A phenylalanine near the end of a helix is the most distinctive residue of this site on the target, a Transfer Agent protein from Hyphomicrobiales. The binder is a 124-residue nanobody. Every structure and binding effect described here is predicted by computer, and none has been measured in a lab.

Target sequence: MANRLRGEVEAVLDGERRTLCLTLGALAELETALKADDLGALARRFGEGRLKAREAIAVIGAGLRGAGQAVGDDEVAAMRIDGGAAGFVRLVGQLLEATFEGGEA

Starting nanobody: QVQLQESGGGLVQAGDSLRLSCAASGRSISSYTMGWFRQAPGKEREFVAGINRSGDSTHYADFVKGRFTISRDNVKNTVYLQMNSLKPEDTAVYYCAASGMRLLGAYEAQYDYWGQGTQVTVSS

Modelled complex:
């Protein structure tokens, strides 16, 4: 079971329950992959409804690897989630919230 | 469970102003990020404006920046959308929505609770 206080989020991907977490290492990965000067920009783009599919894949992939799974972003791009595209949006939102807004009651 | 009911829609002329209200019941909106969406005939529902739990952070779609203002009154359990300088292209059903997520966002999928909508029609 995922611990949201530790920034963990749980999702069912390809029918399997998986834990995701944007650790400091995962965040460093995202900075490199997205060439972002400021990871707060991801939350802002999410808030604007402008997060690109490749950015979502990178966030989810970094989250899976942060939680210890050896999966590449190409594998993530092929995964299915309940709700399809909407499901991926919710998962990214949950990860960003757990990372940047976490710990609040 | 929070229930949302929009009001204040109607028929207005281009250039007019209109204030939409979203009355909440069942739970306090202080626990929710709130948003307004709209859907014109034949189009997908689109984000208009959002406001965080405290009301100190807001976000607006590009097409409405400067003309619309979202606000909230947690005591009255109500969210508002002040719409100024209305145009015919603003004609749509407007929906109030609530999200249990603290992160302010424009994606329809993050909002868990929705009102029934109120029609706004702007004639030229």
């Amino acid at each position: 079971m995922a611990n949201r206080l530790r920034g963990e989020v749980e999702a069912v991907l390809d029918g399997e329950r998986r834990t995701l977490c944007l650790t400091l290492g995962a965040l460093a990965e995202l900075e490199t992959a997205l060439k972002a000067d400021d990871l707060g920009a991801l939350a802002r783009r999410f808030g604007e409804g402008r997060l690109k599919a490749r950015e979502a894949i990178a966030v989810i992939g970094a989250g899976l690897r942060g939680a210890g799974q050896a999966v590449g972003d190409d594998e993530v791009a092929a995964m299915r989630i309940d709700g399809g595209a909407a499901g991926f949006v919710r998962l990214v939102g949950q990860l960003l919230e757990a990372t940047f807004e976490g710990g609040e009651a | 469970q929070v229930q949302l009911q929009e009001s204040g829609g109607g028929l207005v002329q281009a250039g007019d102003s209109l204030r939409l209200s979203c009355a909440a019941s069942g739970r306090s909106i202080s626990s929710y990020t709130m948003g307004w969406f709209r859907q014109a005939p034949g189009k997908e529902r689109e984000f208009v404006a959002g406001i965080n739990r405290s009301g100190d952070s807001t976000h607006y779609a590009d097409f409405v920046k400067g003309r619309f203002t979202i606000s909230r009154d947690n005591v009255k359990n109500t969210v508002y959308l002040q719409m100024n300088s209305l145009k015919p292209e603003d004609t749509a059903v407007y929906y109030c929505a609530a999200s249990g997520m603290r992160l302010l966002g424009a994606y329809e999928a993050q909002y868990d609770y929705w009102g029934q909508g109120t029609q706004v029609t702007v004639s030229s």

Numbering runs sequentially along each chain and follows no antibody scheme. That phenylalanine is the target's Phe46, and it leads into a turn running from Gly47 to Leu51. The site also includes a helix carrying Ala86, Val89, Arg90 and Gly93, which ends in an acidic stretch with Glu97, Glu101 and, just beyond, Glu104. The starting nanobody engages mainly through CDR3, where all the changes below fall. Each mutant is built on and compared with the parent sequence, meaning the best design so far.

## Mutant 1: M101N

M101N comes out ahead in the prediction. The binder's Met101 simply rests against the target's Gly93, whereas asparagine hydrogen-bonds to that glycine's backbone and lies against the target's Glu97. Glycine leaves the helix backbone accessible, which probably suits a short polar side chain. Asn101 joins the parent sequence.

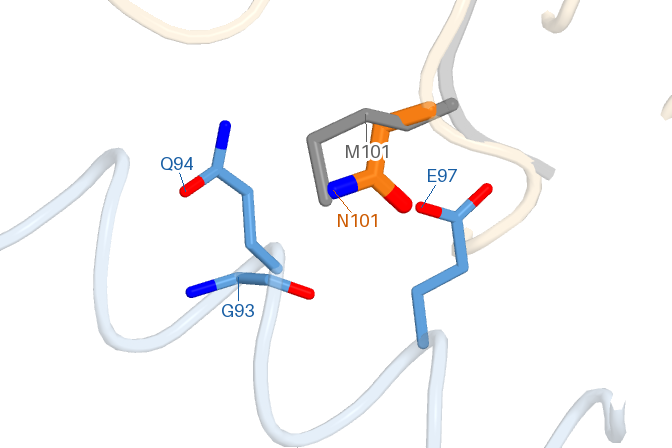
M101N beside the target's Gly93, Gln94 and Glu97, with the old side chain gray, the new one orange and target residues blue. Throughout, dashed lines are the polar contacts of just the one model drawn; only those that persist from model to model count as bonds in the text.

## Mutant 2: N101I and Q110L

Together, N101I and Q110L are inferior by the score. Isoleucine gives up the hydrogen bond to the target's Gly93 and only grazes the helix, while the binder's Arg102 loses its hold on the target's Glu101. Leu110 keeps glutamine's contact with the target's Phe46, adds Val89 and bonds through its backbone to Arg90. The lost polar contacts may outweigh those gains, but the two changes can't be separated here. Neither is kept.

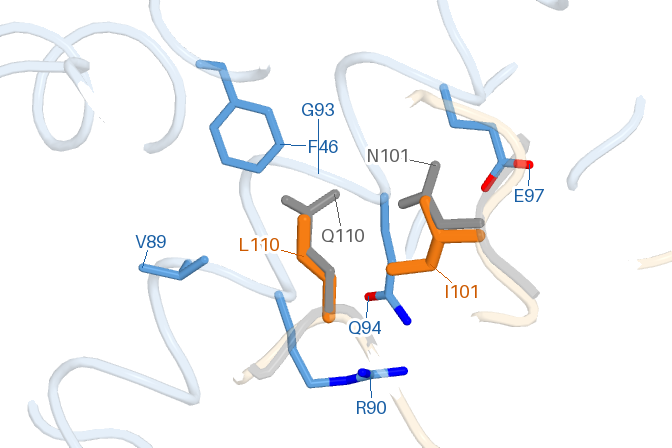
N101I and Q110L with the target's Phe46, Val89, Arg90, Gly93 and Glu97.

## Mutant 3: Y107F

Y107F is superior by the score. The binder's tyrosine sits against the target's Phe46, Gly49 and Val89 and hydrogen-bonds to the backbone of Gly49 and Leu51. Phenylalanine can't make those bonds, but it keeps the ring contacts and extends them to Arg50 and Leu51. A snug nonpolar fit seems to be worth more here than the hydroxyl, and Phe107 is carried forward.

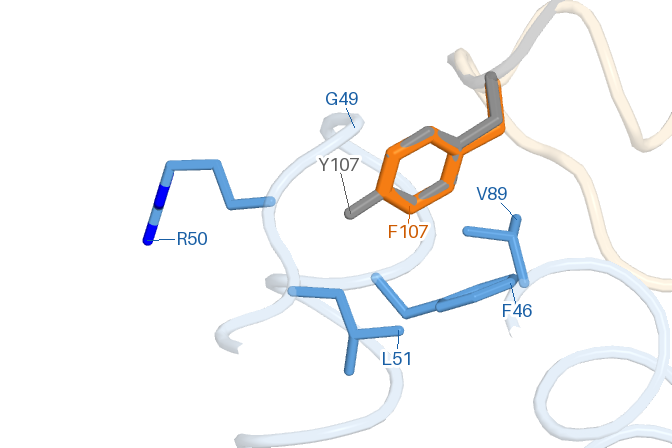
Y107F among the target's Phe46, Gly49, Arg50, Leu51 and Val89.

## Mutant 4: N101L

With N101L, the mutant comes out far behind in the prediction. No reliable binding pose emerges, so there are no new contacts to inspect. Leucine is close to asparagine in shape, yet it has no amide to bond with the target's Gly93 backbone. The original methionine lacks one too, but may be flexible enough to adapt. Asn101 stays.

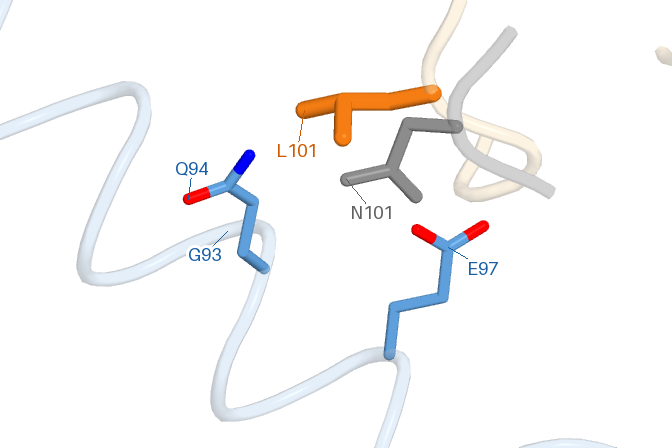
N101L near the target's Gly93, Gln94 and Glu97.

## Mutant 5: F107K and A109L

The pair F107K and A109L is far inferior by the score, and the model can't place the nanobody with confidence. Lysine swaps the ring lying between the target's Phe46, Leu51 and Val89 for a positive charge near Arg50. Leucine adds bulk where the binder's Ala109 fits against the target's Ala86 and Val89, with its backbone bonded to Arg90. Either could be responsible, and both are dropped.

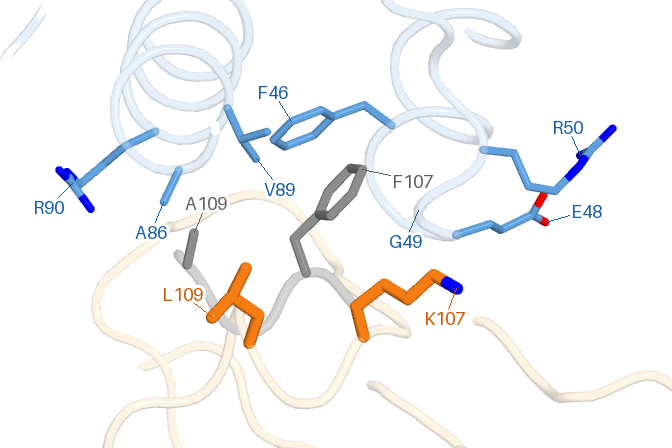
F107K and A109L with the target's Phe46, Arg50, Ala86, Val89 and Arg90.

## Mutant 6: N101Y

N101Y lands far behind the parent sequence in the prediction, without a dependable pose. Tyrosine can donate a hydrogen bond, but from the far end of a large, rigid ring. It probably can't reproduce asparagine's close approach to the target's Gly93 and Glu97, so the parent sequence is unchanged.

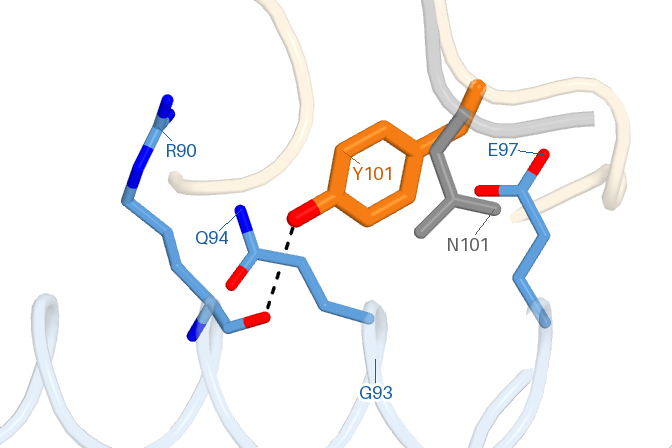
N101Y alongside the target's Arg90, Gly93, Gln94 and Glu97.

## Mutant 7: R102W and Y111G

Combining R102W with Y111G gives a mutant that is far inferior by the score. Its docking is too uncertain to read. In the parent sequence, the binder's Arg102 forms a salt bridge with the target's Glu97, bonds to the backbone of Glu101 and touches Glu104, and tryptophan brings no charge to those acids. The binder's Tyr111 has no consistent target contact, though glycine there could loosen the loop. The pair is discarded.

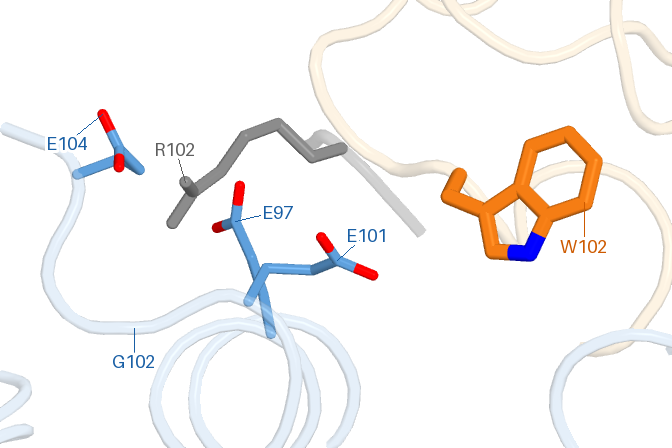
R102W, laid onto the parent's pose, with the target's Glu97, Glu101, Gly102 and Glu104.

## Mutant 8: R102L

On its own, R102L comes out far behind in the prediction and yields no trustworthy complex. This isolates the binder's position 102. Leucine can supply neither the salt bridge to the target's Glu97 nor the side-chain bond to the Glu101 backbone, and a greasy group is likely a poor neighbor for carboxylates. Arg102 remains.

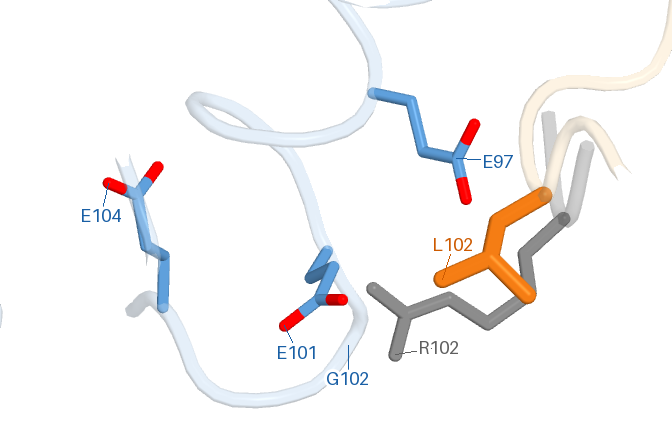
R102L facing the target's Glu97, Glu101, Gly102 and Glu104.

## Mutant 9: G105T

By the score, G105T is superior. The binder's glycine only brushes the target's Gly47, while threonine hydrogen-bonds to the backbone of Phe46 and also nestles against that residue. Backbone carbonyls near the end of a helix often lack partners, so a small hydroxyl-bearing side chain is a plausible match. Thr105 enters the parent sequence.

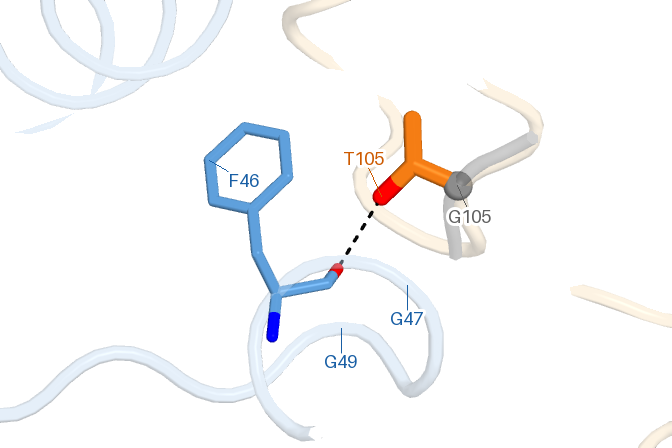
G105T next to the target's Phe46, Gly47 and Gly49.

## Mutant 10: A106R

The prediction puts A106R behind. Like alanine, arginine makes a backbone-to-backbone hydrogen bond with the target's Gly47 and touches Glu48, but no salt bridge to that glutamate appears. The binder's His59 and Thr105 even gain contact with Gly47, so the contacts don't explain the decline. Ala106 is retained.

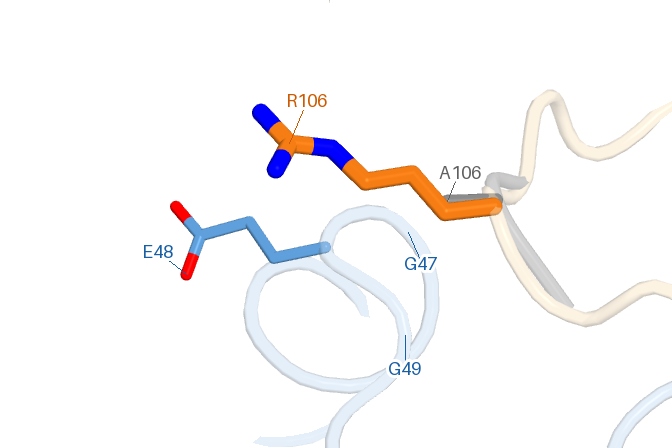
A106R by the target's Gly47, Glu48 and Gly49.

## Mutant 11: L104F and F107S

L104F with F107S is far inferior by the score, and no convincing pose is found. The binder's Leu104 hardly reaches the target's Gly47, whereas Phe107 contacts Phe46, Val89 and the turn between Gly49 and Leu51. Shrinking that ring to serine looks like the larger loss, although the added bulk at 104 isn't tested alone. Neither change goes forward.

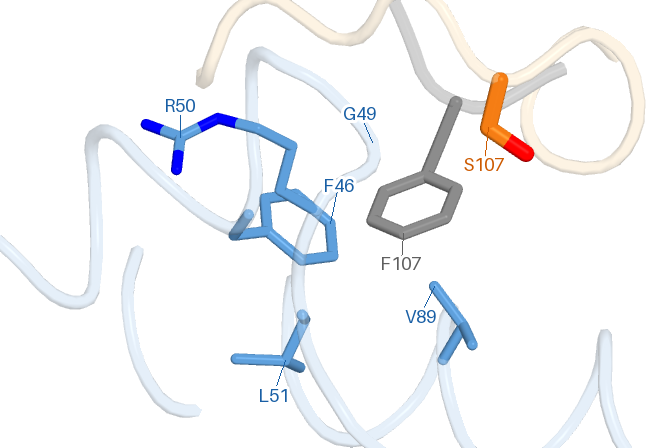
F107S with the target's Phe46, Gly49, Arg50, Leu51 and Val89.

## Mutant 12: T105Y and A106N

T105Y and A106N together come out far behind in the prediction, leaving the binding mode unresolved. In the parent sequence, these two small binder residues hydrogen-bond to the target's backbone at Phe46 and Gly47. Larger side chains may disturb that close approach, though either change could be the cause. Both are set aside.

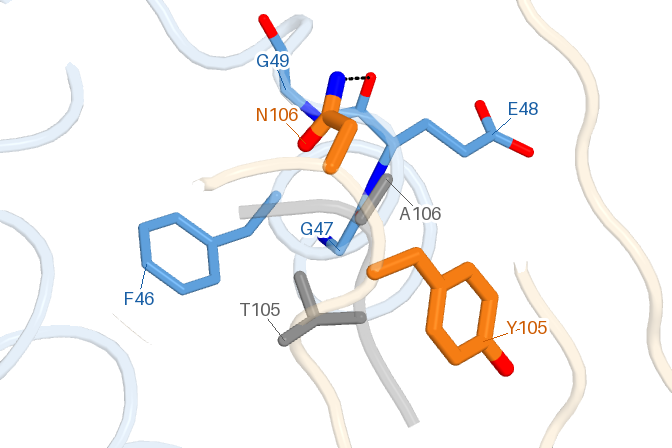
T105Y and A106N along the target's Phe46, Gly47, Glu48 and Gly49.

## Mutant 13: L103F and A106T

The mutant carrying L103F and A106T is far inferior by the score. The model settles on no reliable pose. The binder's Leu103 by now lies against the target's Leu96, Glu97 and Glu101, where a ring might not fit. Threonine, meanwhile, puts a branch right beside the backbone bond to the target's Gly47. The cause can't be assigned, and the parent sequence stands.

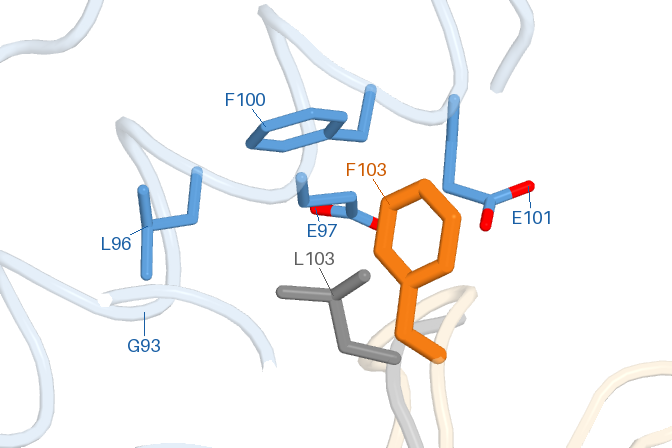
L103F, laid onto the parent's pose, near the target's Leu96, Glu97, Phe100 and Glu101.

## Mutant 14: R102G and L103I

R102G plus L103I comes out behind in the prediction. Glycine keeps the backbone hydrogen bond to the target's Glu97 but loses everything the arginine side chain does at Glu97, Glu101, Gly102 and Glu104. Isoleucine stays against the target's Leu96 and Glu97, and trades Glu101 for Phe46.

The binder's Arg53 now forms a salt bridge with the target's Glu97. That partial replacement may be why the setback is milder than with R102L. Neither change is adopted.

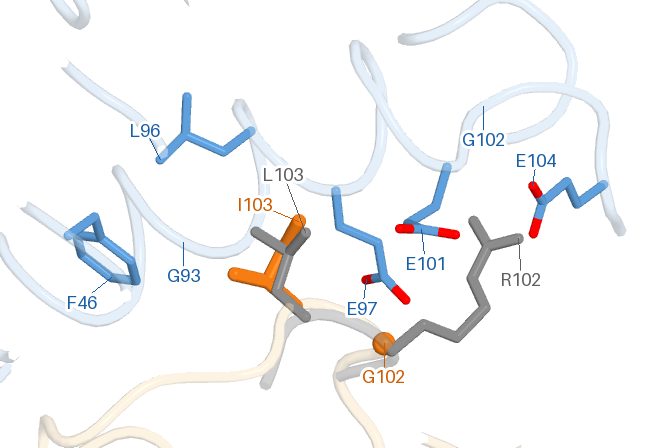
R102G and L103I with the target's Phe46, Leu96, Glu97, Glu101 and Glu104.

## Mutant 15: A106V and F107G

By the score, A106V with F107G is far inferior, and the nanobody has no dependable placement. Glycine removes the whole ring from between the target's Phe46, Leu51 and Val89, while valine adds branching beside Gly47. Every mutant lacking an aromatic residue at binder position 107 has fared very poorly, but each carries a second change. This pair is dropped too.

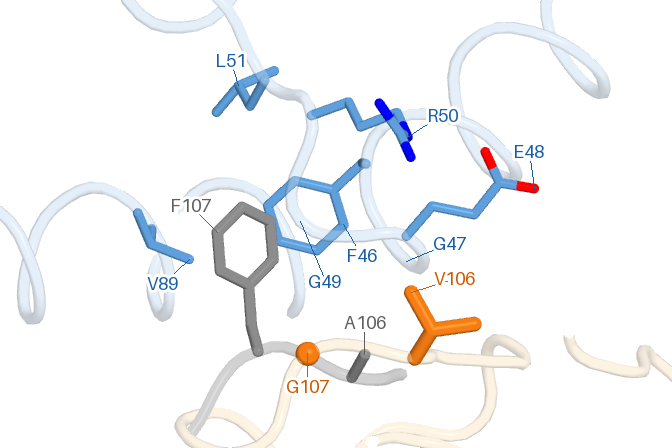
A106V and F107G with the target's Phe46, Gly47, Glu48, Leu51 and Val89.

## Mutant 16: L104I and D112N

L104I and D112N come out ahead in the prediction. Isoleucine, like leucine, only skims the target's Gly47, and neither Asp112 nor Asn112 of the binder touches the target consistently. The contacts therefore don't account for the gain. A shift in loop shape or the removal of a negative charge might, but that is a guess. Both join the parent sequence.

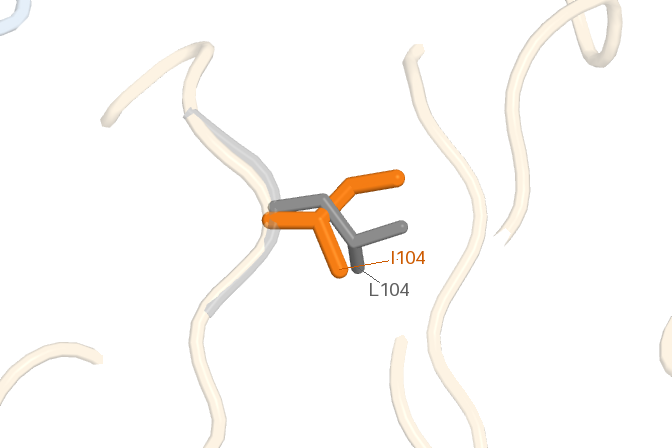
L104I on the binder, with no target residue close enough to be drawn.

## Mutant 17: Q110S

Q110S is far inferior by the score. The binder's glutamine leans on the target's Phe46, while serine makes only glancing contact with Phe46, Val89 and Arg90. The binder's Ala109 gains a backbone bond to Arg90, but Asn101 loses its bond to the target's Gly93, and Arg102 loses those to the target's Glu101 and Gly102. Enough bulk at 110 may help seat the whole loop. Serine is not kept.

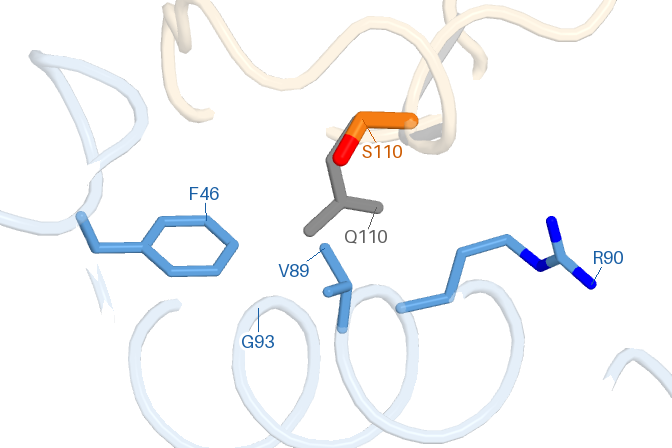
Q110S near the target's Phe46, Val89, Arg90 and Gly93.

## Mutant 18: G100R and Q110V

G100R with Q110V is superior by the score. Valine preserves the contact with the target's Phe46 using a compact nonpolar group. The binder's Arg100, like the glycine before it, scarcely reaches the target's Glu97, so any benefit from its charge would be at longer range. The binder's Ala109 gains a backbone bond to the target's Arg90 and loses contact with Val89. Neither change can take the credit alone, and both are kept.

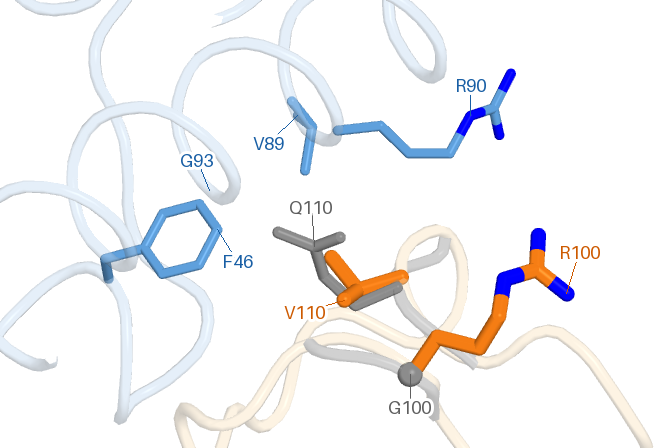
G100R and Q110V with the target's Phe46, Val89, Arg90 and Gly93.

## The best design and what the target wants

Mutant 18 is the best overall, combining G100R, M101N, L104I, G105T, Y107F, Q110V and D112N. It comes out far ahead of the starting nanobody in the prediction, with a confidently modelled interface.

Final sequence: QVQLQESGGGLVQAGDSLRLSCAASGRSISSYTMGWFRQAPGKEREFVAGINRSGDSTHYADFVKGRFTISRDNVKNTVYLQMNSLKPEDTAVYYCAASRNRLITAFEAVYNYWGQGTQVTVSS

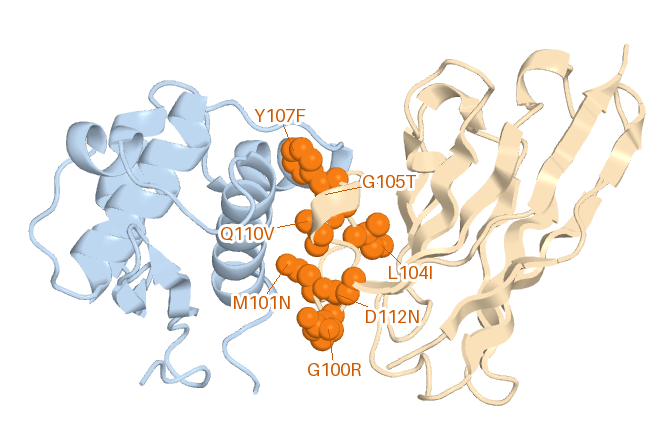
The whole final complex, with the target pale blue, the binder pale orange and side chains that differ from the start as orange spheres.

Around the target's Phe46, the predictions favor close nonpolar contact combined with backbone hydrogen bonds. The binder's position 107 does best with phenylalanine, which also reaches the target's Leu51 and Val89. Threonine at 105 bonds to the Phe46 backbone, and 110 appears to need enough side chain to rest against Phe46, as valine or glutamine has. Alanines at binder positions 106 and 109 accompany backbone bonds to the target's Gly47 and Arg90.

Toward the acidic end of the helix, the predictions favor asparagine at binder position 101 for the target's Gly93 backbone, and leucine at 103 against Leu96. They also favor arginine at 102, which in the final model forms salt bridges with the target's Glu97 and Glu104 despite lying near the like-charged Arg4. The roles of the binder's Arg100, Ile104 and Asn112 remain unclear.

The clearest things to avoid, each predicted from a single change, are leucine or tyrosine at binder position 101, leucine at 102, serine at 110 and, less severely, arginine at 106. Removing the ring at 107 or enlarging 103, 105 or 109 also looks risky, though that evidence comes only from paired changes.